Scientist: The target is the Peptidase M15A C-terminal domain-containing protein: MGITVKYFKREEFNCTHTNNNGMDDVFLEKLDELREACGFPFVITSGYRDPSHPNEVNKEKPGTHSQGIACDIRVRNGVERMNIVHEALKLGFGGIGVARSFVHVDNRDTTPVMWTYS

The starting binder is this nanobody, numbered sequentially along its chain: DVQLVESGGGLVQPGGSLRLSCAASGFTFSIKYMSWFRQAPGKEREFIGAIVVFFGFTEYADSEKGRFTISRDNSKNTLYLQMNSLRPEDTAVYYCAAGPGFRRFRAESYDYWGQGTLVTVSS

Colleague: Nothing here is measured; all structures and effects on binding are a model's predictions.

Scientist: What does F29L, in the binder's CDR1, do?

Colleague: The calculation is essentially indifferent to it. Phe29 lies against a target loop at Asp109, Thr110, Thr111 and Pro112, while the smaller leucine reaches only Asp109 and Thr110. The ring's extra reach apparently adds little. The starting design remains our reference, the best design so far.

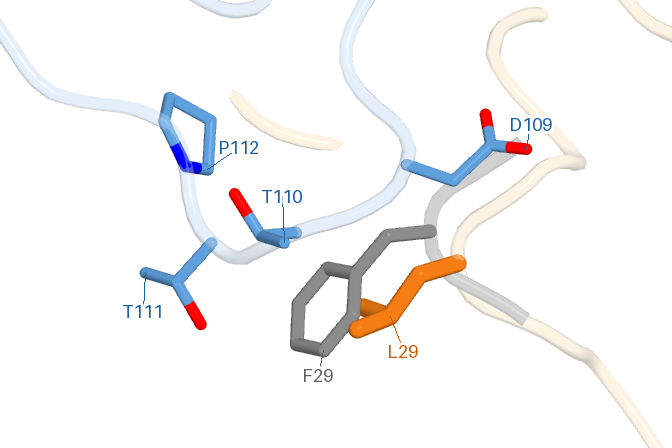
F29L is shown with the old side chain in gray, the new one in orange, and target Asp109, Thr110, Thr111 and Pro112 in blue. In every panel, a dashed line is a polar contact in that particular model; only those that persist from model to model count as bonds in the text.

Scientist: And R104M, in CDR3?

Colleague: It is strongly disfavored by the calculation. Arg104 forms a salt bridge with Glu33 on a target helix, and the methionine variant cannot be placed reliably on the target. Methionine is long but uncharged, so losing the charge pair is the likely cost.

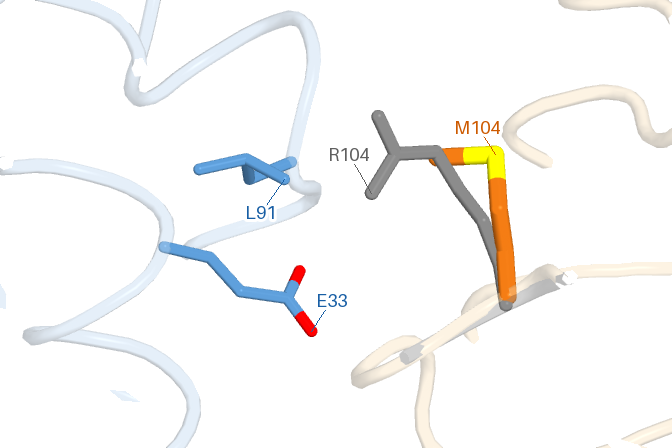
R104M is shown with target Glu33 and Leu91.

Scientist: How does Y33F, in CDR1, fare?

Colleague: This variant is favored and becomes the reference. Tyr33 rests on target Leu91 and hydrogen-bonds to the backbone of target Lys90. Phenylalanine gives up that bond but keeps the Leu91 contact. Perhaps the bond does not repay the cost of taking the hydroxyl out of water.

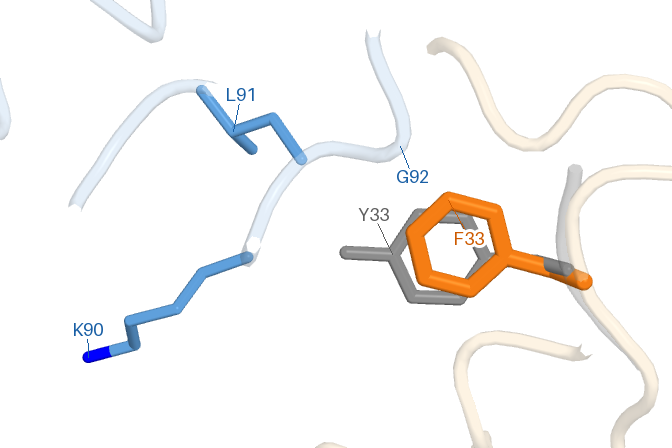
Y33F appears beside target Lys90, Leu91 and Gly92.

Scientist: What about K32F in CDR1 together with F102L in CDR3?

Colleague: The calculation disfavors the pair by a wide margin. Lys32 donates a hydrogen bond to the backbone of target Arg108, whereas phenylalanine can only lean against target Gly94 and Arg108. Phe102 touches target Val26 in this reference, and leucine touches Glu29 and Lys30 as well. The lost hydrogen bond may matter, but the effects of the two changes cannot be separated.

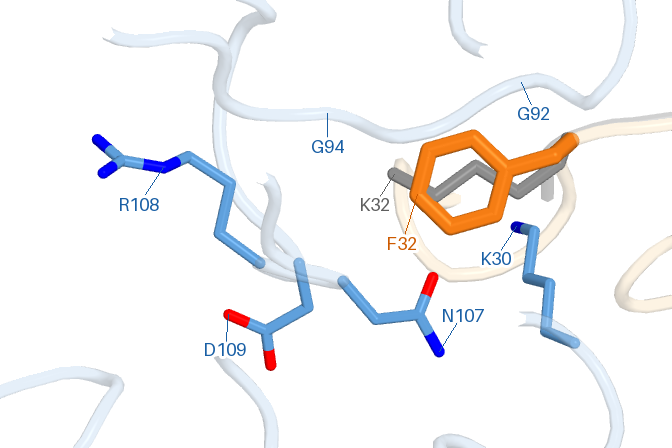
K32F is shown with target residues including Gly92, Gly94 and Arg108.

Scientist: What happens with F29P?

Colleague: Proline is favored, and it is carried forward. It touches only Thr110 and Thr111 of the target stretch that Phe29 covers, but its neighbors adjust. Binder Ser30 settles against target Asp109 with a hydrogen bond between their backbones, and binder Lys32 shifts its bond from the backbone of target Arg108 to that of Thr110. Since leucine makes little difference here, the benefit plausibly comes from proline shaping CDR1.

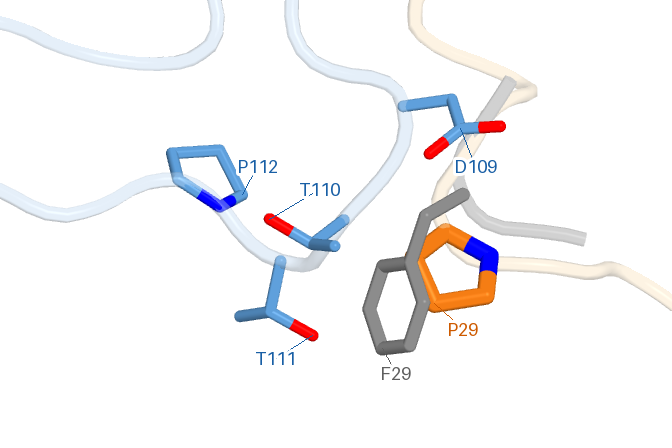
F29P appears with target Asp109, Thr110, Thr111 and Pro112.

Scientist: And F54I, in CDR2?

Colleague: That change is heavily disfavored. Phe54 covers target Thr111 and Pro112, while isoleucine keeps only Pro112. Binder Lys32 regains its bond to the target's Arg108 backbone, evidently without making up the difference. Aromatic rings often stack well on proline, and a branched side chain may be a poor substitute.

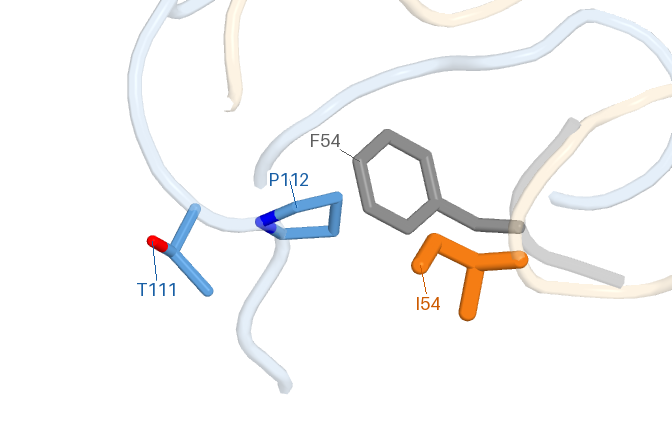
F54I is shown with target Thr111 and Pro112.

Scientist: What does F57E do in the same loop?

Colleague: The calculation strongly disfavors it. Phe57 lies along a target helix at His86, Leu89 and Lys90; with glutamate, no dependable binding arrangement emerges. A charged group probably cannot replace a ring against leucine and the hydrocarbon stem of lysine.

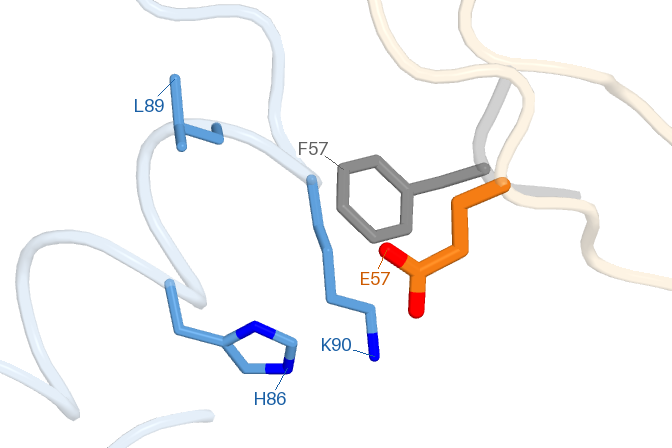
F57E appears beside target His86, Leu89 and Lys90.

Scientist: How about F54Y combined with R103E in CDR3?

Colleague: Together they are sharply disfavored. In the reference, Phe54 sits on target Thr111 and Pro112, and Arg103 forms a salt bridge with target Glu29. The variant's placement is uncertain. Reversing the charge could repel Glu29, though this pair alone cannot show which change is responsible.

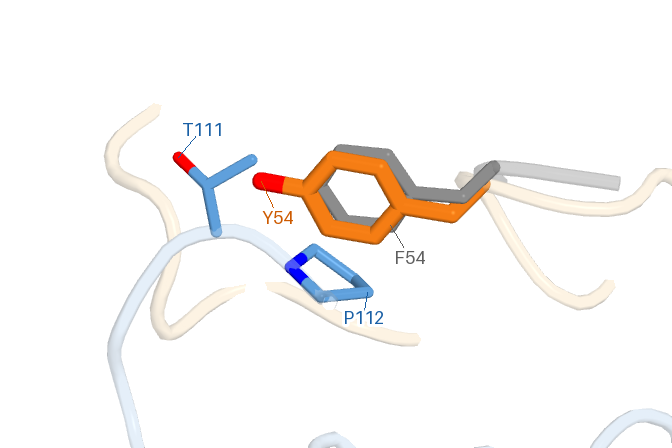
F54Y is shown with target Thr111 and Pro112.

Scientist: And F54Y combined with P100G in CDR3?

Colleague: This pair is favored by the calculation, and both changes enter the reference. Tyr54 keeps the ring's contacts with target Thr111 and Pro112. Pro100 only grazes target Lys30, and glycine has no lasting contact. Meanwhile, binder Phe102 gains contact with target Lys30 and Glu33, and binder Phe33 loses contact with target Gly92. Glycine's flexibility may help CDR3 settle, but neither change can take sole credit. Tyrosine's acceptance here does point to R103E as the previous variant's likelier problem.

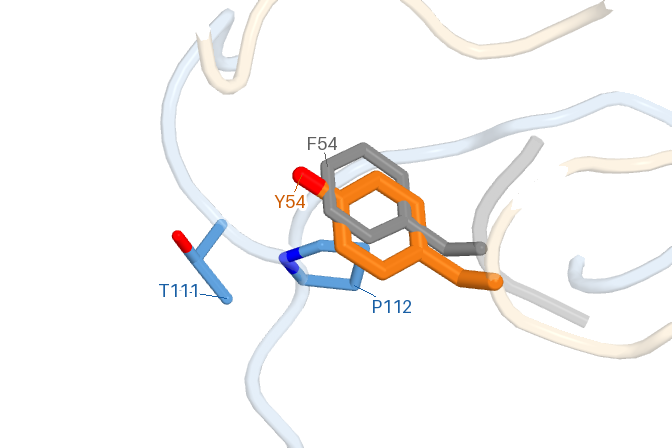
F54Y appears beside target Thr111 and Pro112.

Scientist: What comes of F102L with R104Q?

Colleague: The variant is strongly disfavored. Phe102 now contacts target Glu29, Lys30 and Glu33, and leucine trades Glu33 for Val26. Arg104 only brushes target Glu33, Lys90 and Leu91 in this reference, and glutamine brushes just Lys90. Binder Arg103 switches its salt bridge from target Glu29 to Glu33, while binder Val52 and Phe57 lose target Lys90 and His86, respectively. The disturbance seems to spread from CDR3 to CDR2.

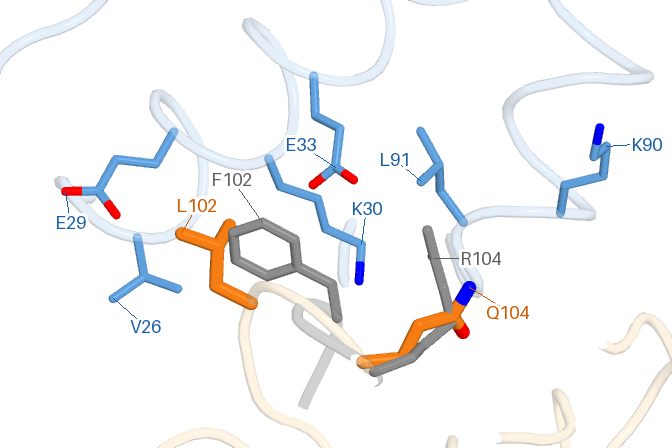
F102L and R104Q are shown with target Val26, Glu29, Lys30, Glu33, Lys90 and Leu91.

Scientist: And K32L with F102V?

Colleague: These are also disfavored by a large margin. Lys32 bonds to the target's Thr110 backbone and Phe102 lies on the helix bearing target Glu29, but the variant has no trustworthy modelled position. Leucine's side chain cannot donate a hydrogen bond and valine covers less surface than a ring, so either could contribute.

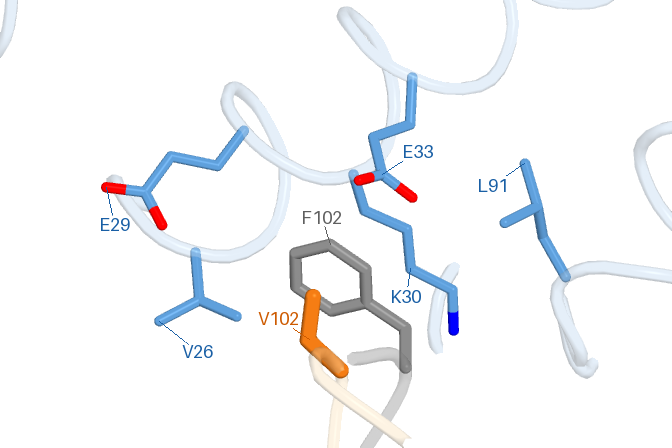
F102V is laid onto the earlier design's pose, with target Val26, Glu29, Lys30, Glu33 and Leu91.

Scientist: What about K32R with Y110F, in the binder's CDR3?

Colleague: The calculation favors this variant, making it the reference. Where Lys32 bonds to the backbone of target Thr110, arginine bonds to the backbones of Gly92, Arg108 and Thr110 and also rests against Gly92. Its broad guanidinium group suits a cluster of carbonyl oxygens. Neither tyrosine nor phenylalanine at binder position 110 touches the target consistently, so arginine is the likelier contributor, although it is not tested alone.

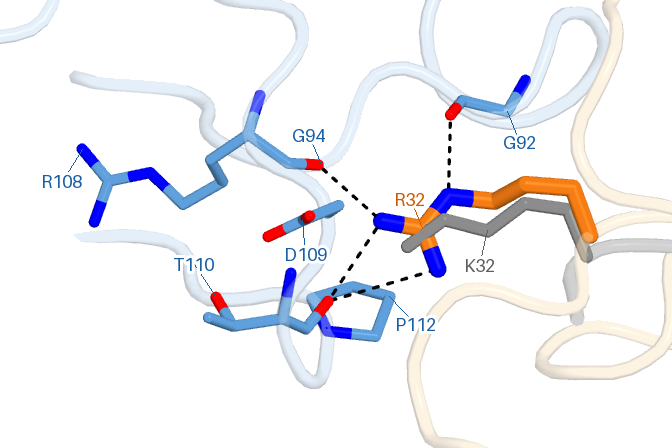
K32R is shown with target residues including Gly92, Arg108 and Thr110.

Scientist: How does F57H with R103N compare?

Colleague: It is heavily disfavored, and the model cannot settle on a complex. Phe57's contact with target His86, Leu89 and Lys90 would fall to a smaller, more polar ring, and neutral asparagine cannot reproduce Arg103's salt bridge with target Glu29. Both losses may count.

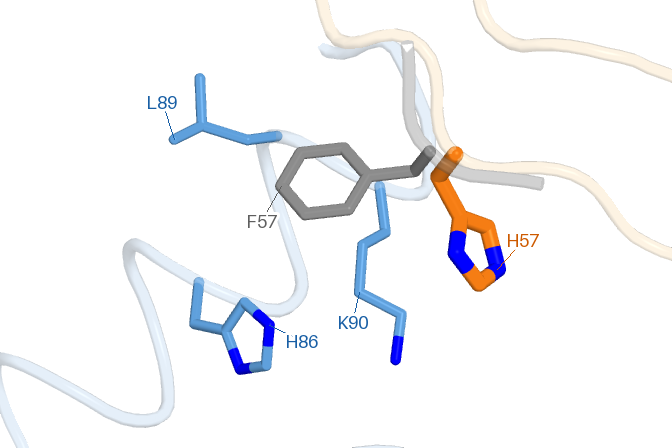
F57H appears with target His86, Leu89 and Lys90.

Scientist: And Y54V with F102E?

Colleague: That combination is strongly disfavored by the calculation. Tyr54 covers target Thr111 and Pro112, and Phe102 spans target Val26, Glu29, Lys30 and Glu33. The new contacts are too uncertain to describe, but valine may share isoleucine's shortcoming, and glutamate would bring negative charge near the target's own glutamates.

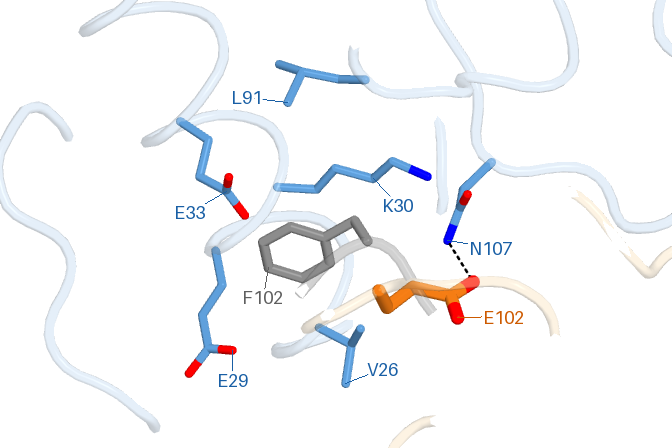
F102E is shown with target residues including Val26, Glu29, Lys30 and Glu33.

Scientist: What does F33Q with Y54M do?

Colleague: The calculation sharply disfavors it. The reference sets Phe33 on target Leu91 and Tyr54 on target Thr111 and Pro112, whereas the variant finds no convincing fit. Polar glutamine may suit leucine poorly, and flexible methionine lacks a flat face, though their shares of the loss are unknown.

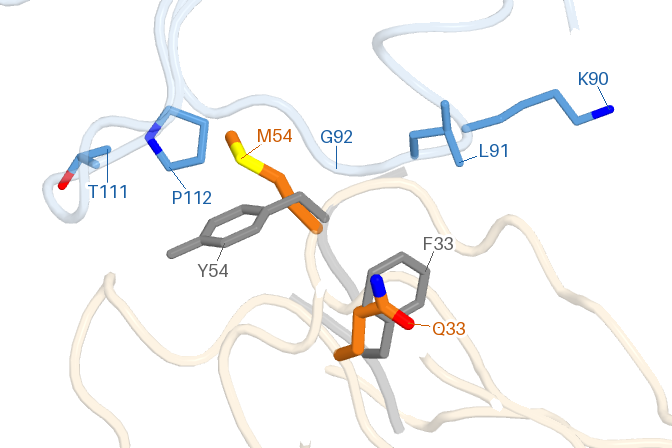
Y54M and F33Q appear with target Lys90, Leu91, Gly92, Thr111 and Pro112.

Scientist: Which design ranks highest overall?

Colleague: The one carrying F29P, K32R, Y33F, F54Y, P100G and Y110F. It is strongly favored over the start, and its interface is predicted with confidence.

Its sequence is: DVQLVESGGGLVQPGGSLRLSCAASGFTPSIRFMSWFRQAPGKEREFIGAIVVYFGFTEYADSEKGRFTISRDNSKNTLYLQMNSLRPEDTAVYYCAAGGGFRRFRAESFDYWGQGTLVTVSS

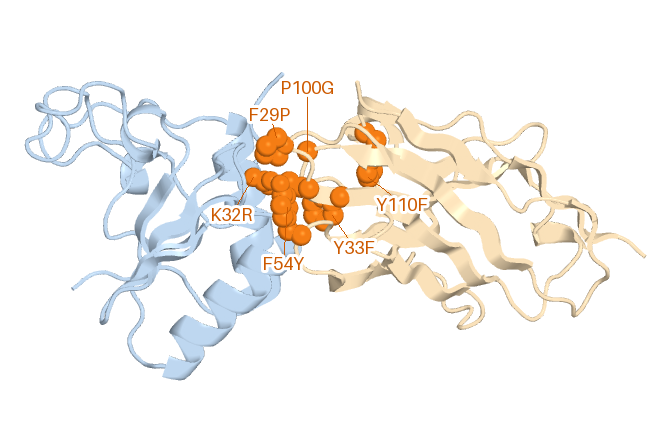
The whole final complex shows the target in pale blue and the binder in pale orange, with side chains that differ from the start as orange spheres.

Scientist: So what does this target want from a binder?

Colleague: The predictions favor a broad aromatic surface. Binder Phe33 meets target Leu91, Tyr54 meets Thr111 and Pro112, Phe57 meets His86, Leu89 and Lys90, and Phe102 lies along the helix from Val26 to Glu33. Binder Phe55 and Val52 add packing, though neither is varied.

They also favor positive charge at binder positions 103 and 104, opposite target Glu29 and Glu33. In CDR1, they prefer proline at 29, with Ser30 bonded to target Asp109, and a hydrogen-bond donor such as arginine at 32 facing the target's backbone.

The changes to avoid, by these predictions, are swapping those rings for aliphatic or polar side chains, placing acids at binder positions 57, 102 or 103, and removing the positive charges. That evidence is most direct at binder positions 54, 57 and 104, where single changes are strongly disfavored; at 32, 102 and 103 it rests entirely on paired changes.